# Side-chain swaps in a minibinder against a DUF1993 protein

The target was a DUF1993 domain-containing protein from Pseudomonadota.

Target sequence: MFPLIRQVQVAADFAKSVSARLVGIEVPVYEDNEQTFADLQARISKTLLFIESLAPKQFEGSGTREIVLRPGTPKEKKLLGHNYLTNYGLPQFFFHVTTAYAILRPNGLGVGKGDFMGTF

Starting binder: MRERFEEELEYGFERMRERAEAMAAAEDGDAEELGEFLEVTDAMEDYLIEAAEENPDGREFFVEVITEFLEFLLELLQ

Structure prediction before any mutation:
């Protein structure tokens, strides 16, 4: 099982990459260098800012937009945006969100946010 | 017969459950931990299907849902 930091990194990355691909722009690259809850909070906030910078109109027509994964390689895959979202983007995002929640929930003592960093 | 969007969501979530079960079996996983993961997974799937029925264009709904769960995760880390 991946540690909590990894789950949050990957969940945020799926939110970012799915949004970028649906609007048809290059996916921004963030380095995986987080070590603390504060670092993870910053990554999530940065990801939210990116997604919020995309105008709702940019998503019009995304359901039929062709998404090309690994272009030019033997594993190249072309999907319509609707299929990409439902078969890949959402399941992957929620897998890692759910995993992160499951890690926090059994150890979520309800006592204090700061106490959580040391128990995993 | 179900709508294709909902069918695809159910397929994706079924893959998630299979992945979780395989990981628990391979790692000597605790049955209670797996059960809690599957409970949350079922609740998230139900939420998404219900929300998608209210917003049949799915894509704008996706951004709102993603934002809500990123904010949820942000709160959990505080």
């Amino acid at each position: 099982m991946f540690p909590l930091i990894r789950q949050v990194q990957v969940a945020a990355d799926f939110a970012k990459s799915v949004s970028a691909r649906l609007v048809g722009i290059e996916v921004p690259v963030y380095e995986d260098n987080e070590q603390t809850f504060a670092d993870l909070q910053a990554r999530i906030s940065k990801t939210l800012l990116f997604i919020e910078s995309l105008a709702p109109k940019q998503f019009e027509g995304s359901g039929t937009r062709e998404i090309v994964l690994r272009p030019g390689t033997p594993k190249e895959k072309k999907l319509l945006g609707h299929n990409y979202l439902t078969n890949y983007g959402l399941p992957q995002f929620f897998f890692h969100v759910t995993t992160a929640y499951a890690i926090l929930r059994p150890n979520g003592l309800g006592v204090g946010k700061g106490d959580f960093m040391g128990t995993f | 017969m179900r709508e294709r969007f909902e069918e695809e969501l159910e397929y994706g979530f079924e893959r998630m459950r299979e992945r979780a079960e395989a990981m628990a079996a391979a790692e000597d996983g605790d049955a209670e931990e797996l059960g809690e993961f599957l409970e949350v997974t079922d609740a998230m799937e139900d939420y998404l299907i219900e929300a998608a029925e209210e917003n049949p264009d799915g894509r704008e709904f996706f951004v709102e849902v993603i934002t809500e769960f990123l904010e949820f995760l942000l709160e959990l880390l505080q």

All structures and binding outcomes here were predicted by computation, with no experimental measurement behind them.

## 1. Glu27Tyr, Phe37Lys, Phe62Tyr

These swaps reduced predicted binding relative to the starting binder, which remained the template (the best design so far). Binder Phe37, in helix 2, had rested against target Phe95, Thr98 and Thr99, and Phe62, in helix 3, against target Val18, Leu22, Leu85 and Leu90. Adding polar groups to these largely hydrophobic patches may have been costly, but the variant could not be placed reliably on the target.

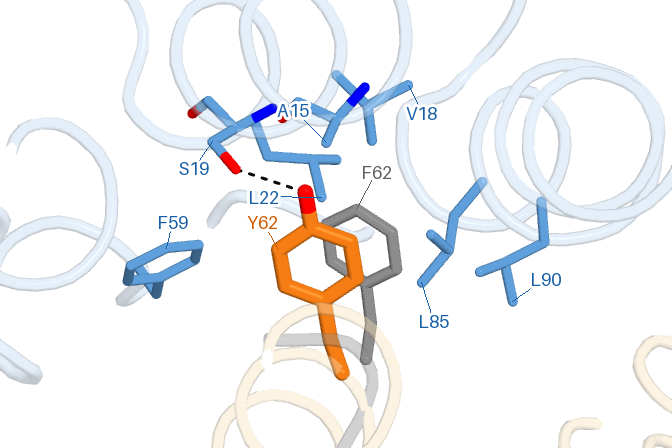
Phe62Tyr near target Val18, Leu22, Leu85 and Leu90, with the old side chain gray, the new one orange and target residues blue. Only one of the repeated predictions is pictured each time, with dashes for its possible hydrogen bonds; a bond that most other predictions lack is treated as absent in the text.

## 2. Glu8Thr, Ala20Phe, Phe37Asn

Predicted binding was essentially unchanged, so the template stayed. In helix 1, Thr8 kept the hydrogen bond to target Thr86 but lost the one to His82. Binder Asn37 only grazed the target, while Phe20 reached target Phe95 and Thr98, perhaps replacing the ring removed from position 37.

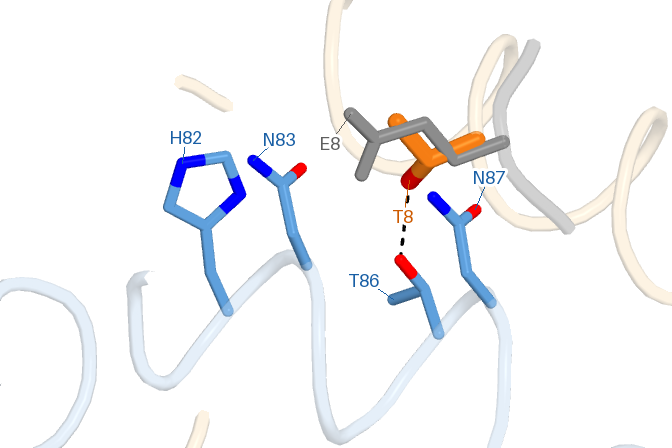
Glu8Thr beside target His82, Thr86 and Asn87.

## 3. Met16Leu, Leu77Ala

This pair gave a far poorer predicted binder, with no dependable model of the complex, and was discarded. Binder Met16 had lain on target Pro91, Phe94 and Phe95, and Leu77, at the end of helix 3, on target Phe37, Leu40 and Gln41. Alanine probably left that patch underfilled, though leucine's branched shape at 16 may share the blame.

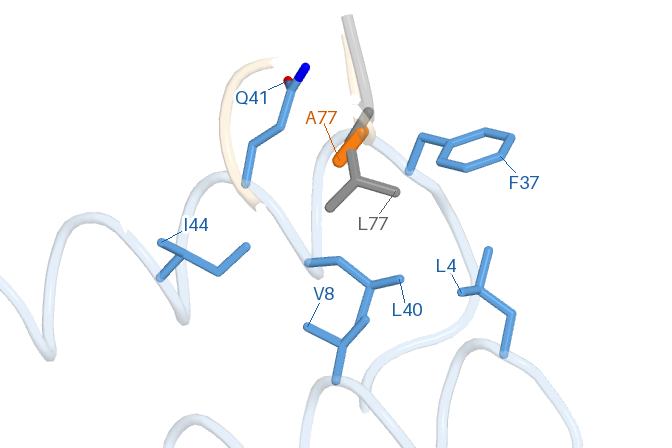
Leu77Ala near target Phe37, Leu40 and Gln41.

## 4. Arg59Gln, Val65Arg, Leu70Phe

The prediction hardly moved, and none of these helix 3 swaps was kept. Binder Phe70 retained leucine's partners and added target Ala11, Ala12 and Thr47, so the site appeared to have room for a ring. Gln59 settled against target Phe59, but Arg65 gave up most of valine's packing on target Phe94. Gains and losses may have cancelled.

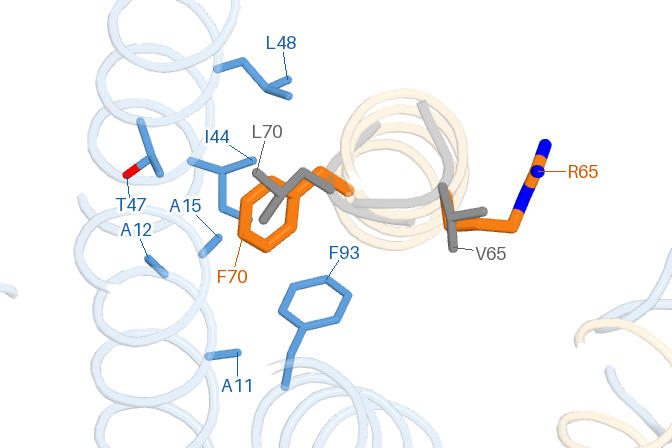
Leu70Phe and Val65Arg, with target Ala11, Ala12, Ile44, Leu48 and Phe93.

## 5. Glu8Arg, Arg59Gln

Predicted affinity stayed about level, leaving the template in place. Binder Arg8 traded glutamate's hydrogen bonds to target His82 and Thr86 for one to Asn87. Gln59 packed on target Leu22 and Leu85 and hydrogen-bonded to the Gly63 backbone, whereas arginine had only brushed Phe59. Position 8 seemed to accept varied polar side chains.

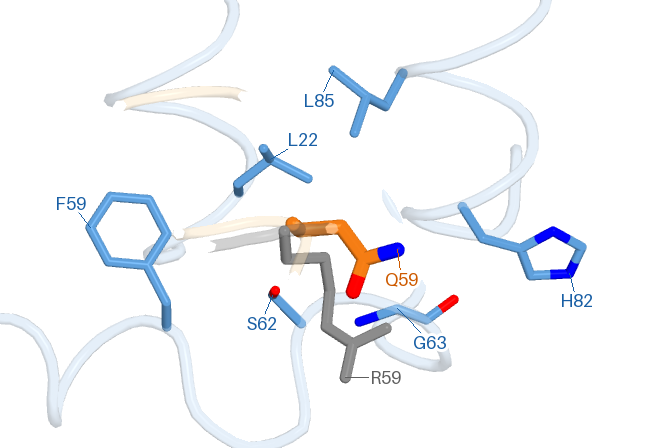
Arg59Gln among target Leu22, Gly63 and Leu85.

## 6. Met16Val, Glu39Met

Predicted binding was again about the same, and the template stood. Binder Val16 held target Pro91 and Phe95 but fell short of Phe94, while neither residue at 39 made lasting contact. Methionine thus looked dispensable at 16, which tentatively pointed to Leu77Ala as the problem in step 3.

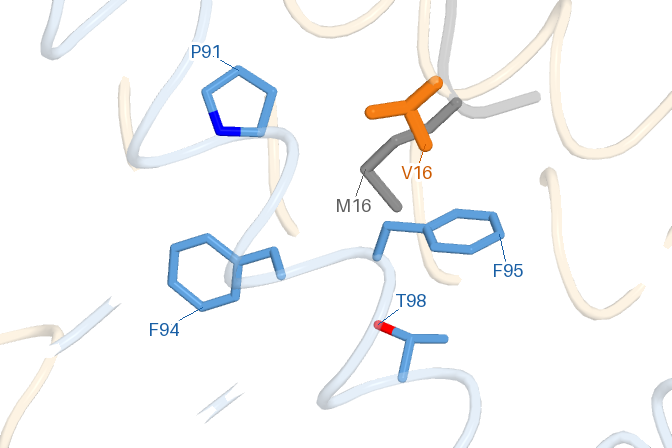
Met16Val facing target Pro91, Phe94 and Phe95.

## 7. Thr67Ala, Leu74Lys, Leu77Val

Predicted affinity was higher, and this design became the template. Binder Lys74 preserved leucine's packing on target Gln41 and Ile44 and added hydrogen bonds to Ser45 and the Gln41 backbone. Lysine plausibly suited this partly polar site because it carries an amine on a long hydrocarbon stem. Val77 still covered target Phe37 and Leu40, while Ala67 largely withdrew from target Leu48. No swap's contribution was isolated.

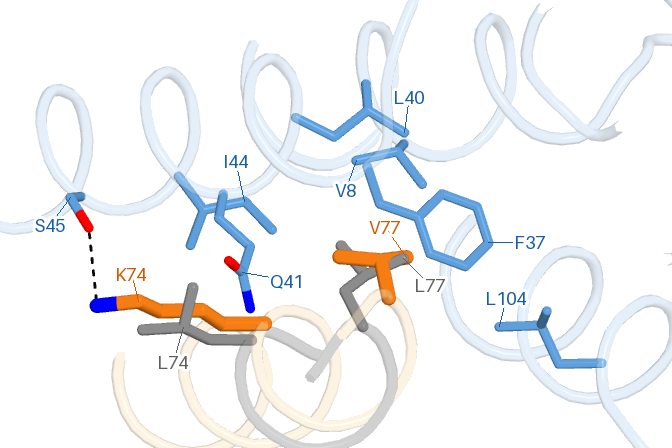
Leu77Val and Leu74Lys, with target Phe37, Leu40, Gln41, Ile44 and Ser45.

## 8. Arg19Phe, Glu33Lys, Leu76Phe

This variant came out far behind in the prediction and was dropped. In the template, binder Arg19 hydrogen-bonded to target Gln92 and leaned on Phe95, Leu76 fitted against target Tyr101 and Leu104, and Glu33 had no stable partner. Phenylalanine could not supply that hydrogen bond at 19 and may have crowded position 76, but no trustworthy arrangement emerged to check either idea.

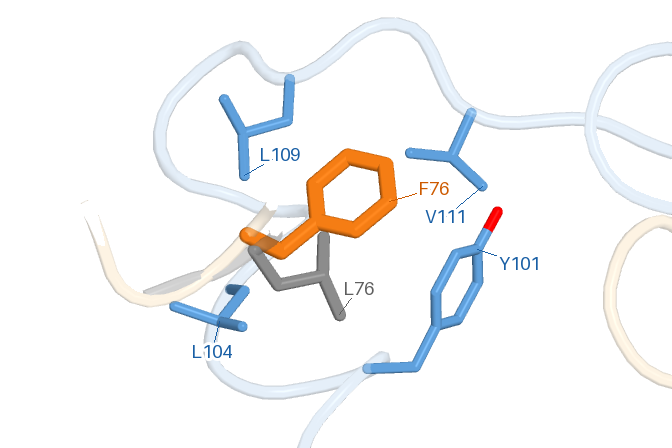
Leu76Phe next to target Tyr101 and Leu104.

## 9. Glu3Gly, Phe37Lys

With these swaps, predicted affinity was lower, so the template was retained. Binder Lys37 touched target Thr99 and Ala102 but abandoned Phe95 and Thr98, and Arg19 and Met23 also left target Phe95. As in step 1, lysine looked a poor substitute for the ring. Position 3 lay off the interface, though glycine could have loosened helix 1.

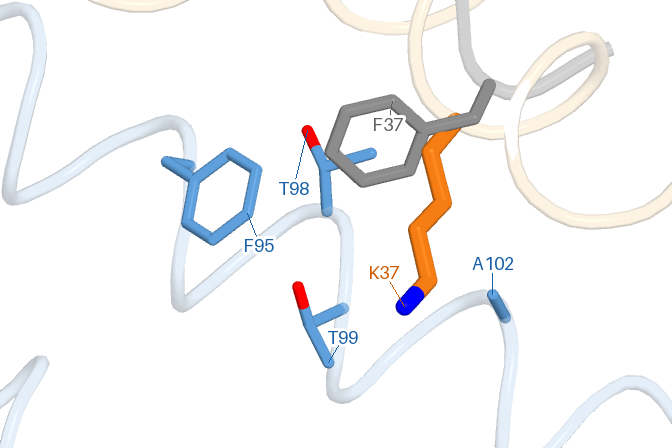
Phe37Lys near target Phe95, Thr98, Thr99 and Ala102.

## 10. Arg19Ala, Glu60Ala, Gln78Lys

The result was a poorer predicted binder, which was set aside. Binder Ala60 still packed on target Pro56 and Phe59, and position 78 remained peripheral. Ala19, however, lost target Gln92 and Phe95. The binder shifted, pulling its Phe5 and Glu8 off target Thr86, which suggested that Arg19 had helped position helix 1 in this template.

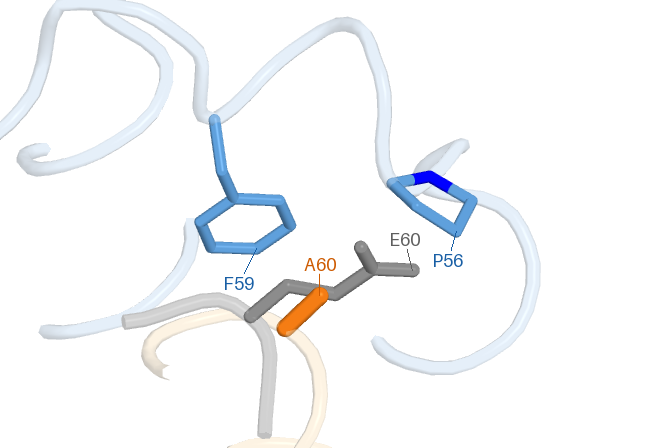
Glu60Ala against target Pro56 and Phe59.

## 11. Arg19Leu, Glu36Asp, Thr41Arg

Predicted binding was reduced, and the swaps were not adopted. Binder Leu19 found no steady partner, and the shorter Asp36 lost glutamate's salt bridge to target Arg105. Arg41 gained packing on target Phe94 and a hydrogen bond to Thr98, but the binder shifted and its Phe5 and Glu8 again left target Thr86. The local gain apparently did not offset these losses.

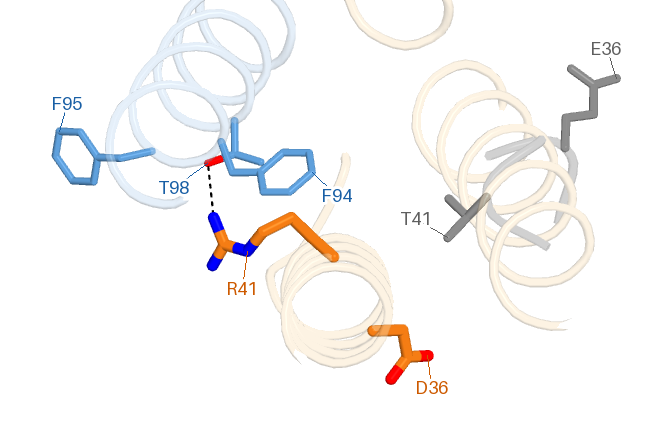
Thr41Arg and Glu36Asp with target Phe94, Phe95 and Thr98, the old binder overlaid on the new pose.

## 12. Glu27Gln, Phe69Leu, Glu71Asp

This set was expected to reduce affinity and went no further. Binder Gln27 lost the hydrogen bond to the target Met1 backbone, and Asp71 nearly let go of target Leu48. Leu69 still met target Phe93 and Phe94, although a smaller, nonaromatic side chain may have fitted those rings less well.

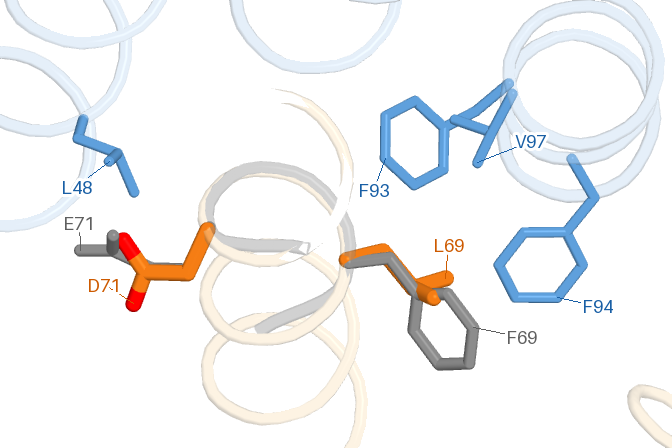
Phe69Leu and Glu71Asp beside target Leu48, Phe93 and Phe94.

## 13. Gly12Pro, Glu27Ser

The pair fell behind the template in the prediction and was rejected. Binder Pro12 pressed on target Pro91, which glycine had only skimmed, but Phe13 and Met16 lost that same partner. Proline lacks the backbone NH needed for helical hydrogen bonding and may have distorted helix 1. Ser27 also lost the bond to target Met1.

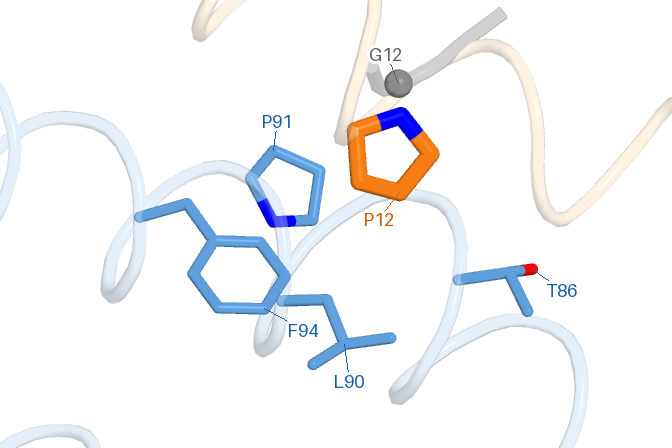
Gly12Pro near target Leu90 and Pro91, the old binder overlaid on the new pose.

## 14. Leu48Phe, Phe69Leu, Glu71Met

Predicted affinity dropped, and the template held. Each position kept its packing partners: binder Phe48 on target Phe94, Leu69 on target Phe93 and Phe94, and Met71 on target Leu48. Met71 even removed a like charge near target Glu52, so these contacts did not explain the decline. Step 12 had also lost Phe69 and Glu71, leaving either under suspicion.

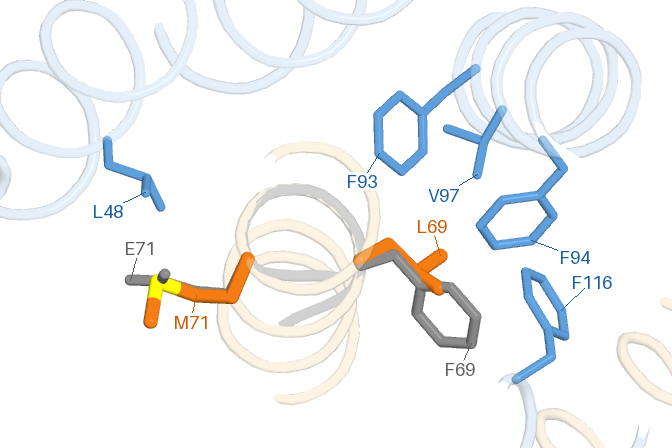
Phe69Leu and Glu71Met with target Leu48, Phe93 and Phe94.

## 15. Ala20Val, Met44Ile, Arg59Gln

Predicted binding was greatly improved, making this the new template. Binder Val20 packed on target Phe95, which alanine had scarcely reached. Ile44, in helix 2, kept target Phe94 and added Phe116, while Gln59 extended from target Leu85 to Leu22 and Gly63. Arg59Gln had featured in two neutral steps, so better hydrophobic fit at 20 and 44 was a plausible, unproven cause. Binder Arg19 lost its contacts, so they were apparently not essential here.

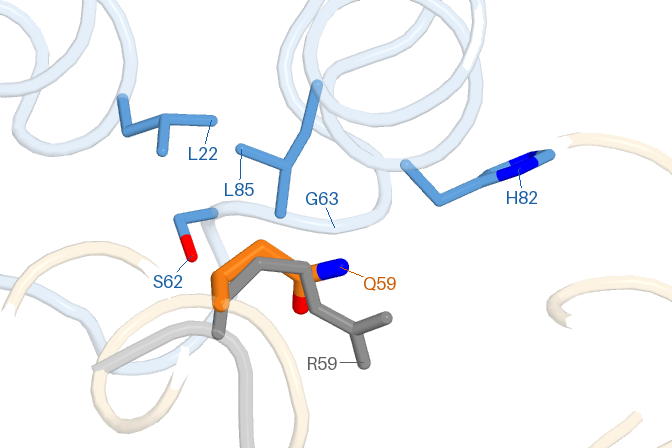
Arg59Gln with target Leu22, Gly63 and Leu85.

## 16. Ala43Thr, Phe62Met

This pair was expected to enhance affinity and was carried forward. Binder Thr43 kept alanine's packing on target Lys113 and Met117 and gained a hydrogen bond to Lys113, a natural use for its hydroxyl. Met62 lay on target Leu85 and Leu90 as phenylalanine had, so a flexible hydrophobic chain seemed sufficient. Either swap could have supplied the gain.

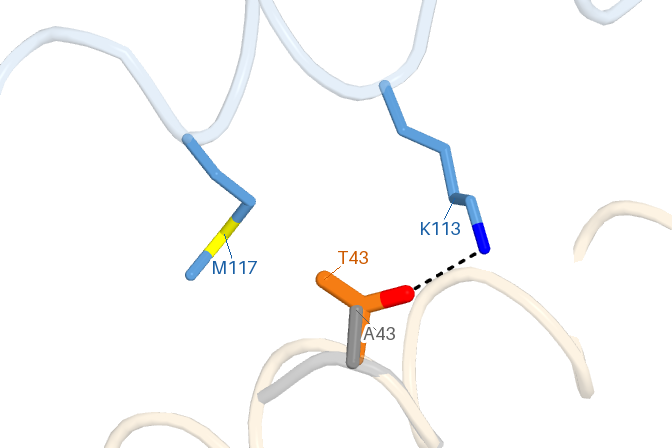
Ala43Thr beside target Lys113 and Met117.

## The resulting design

The step 16 design, combining the swaps from steps 7, 15 and 16, was the best overall. It was a far better predicted binder than the start, with a confidently modelled interface.

Final binder: MRERFEEELEYGFERMRERVEAMAAAEDGDAEELGEFLEVTDTIEDYLIEAAEENPDGQEFMVEVIAEFLEFLKELVQ

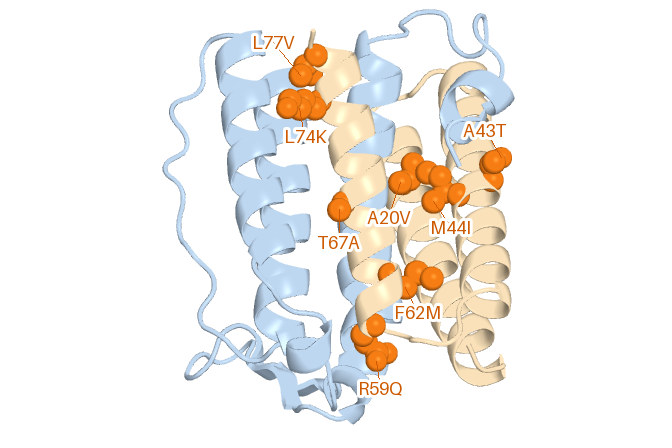
The final complex, with the target pale blue, the binder pale orange and side chains that differ from the start as orange spheres.

## What the target favored

The predictions favored hydrophobic coverage of the target surface running from Leu85 to Phe95 and on to Phe116. The binder supplied it with Phe13, Met16, Val20, Phe37, Ile44, Leu48, Met62, Ile66 and Phe69. Further along helix 3, Leu70, Leu73, Leu76 and Val77 covered target Ile44, Leu48, Tyr101 and Phe37. Modest aliphatic side chains served well at binder positions 20, 44 and 77.

Around this core, the favored designs used polar side chains that could also pack: binder Thr43 at target Lys113, Lys74 at target Ser45, and Gln59 beside target Gly63.

The predictions argued against proline at binder position 12, lysine at 37, leucine at 69, phenylalanine at 76 and alanine at 77. Replacing Arg19, Glu27 or Glu71 also accompanied lower predicted affinity each time. Because swaps always came in groups, these preferences remained inferences.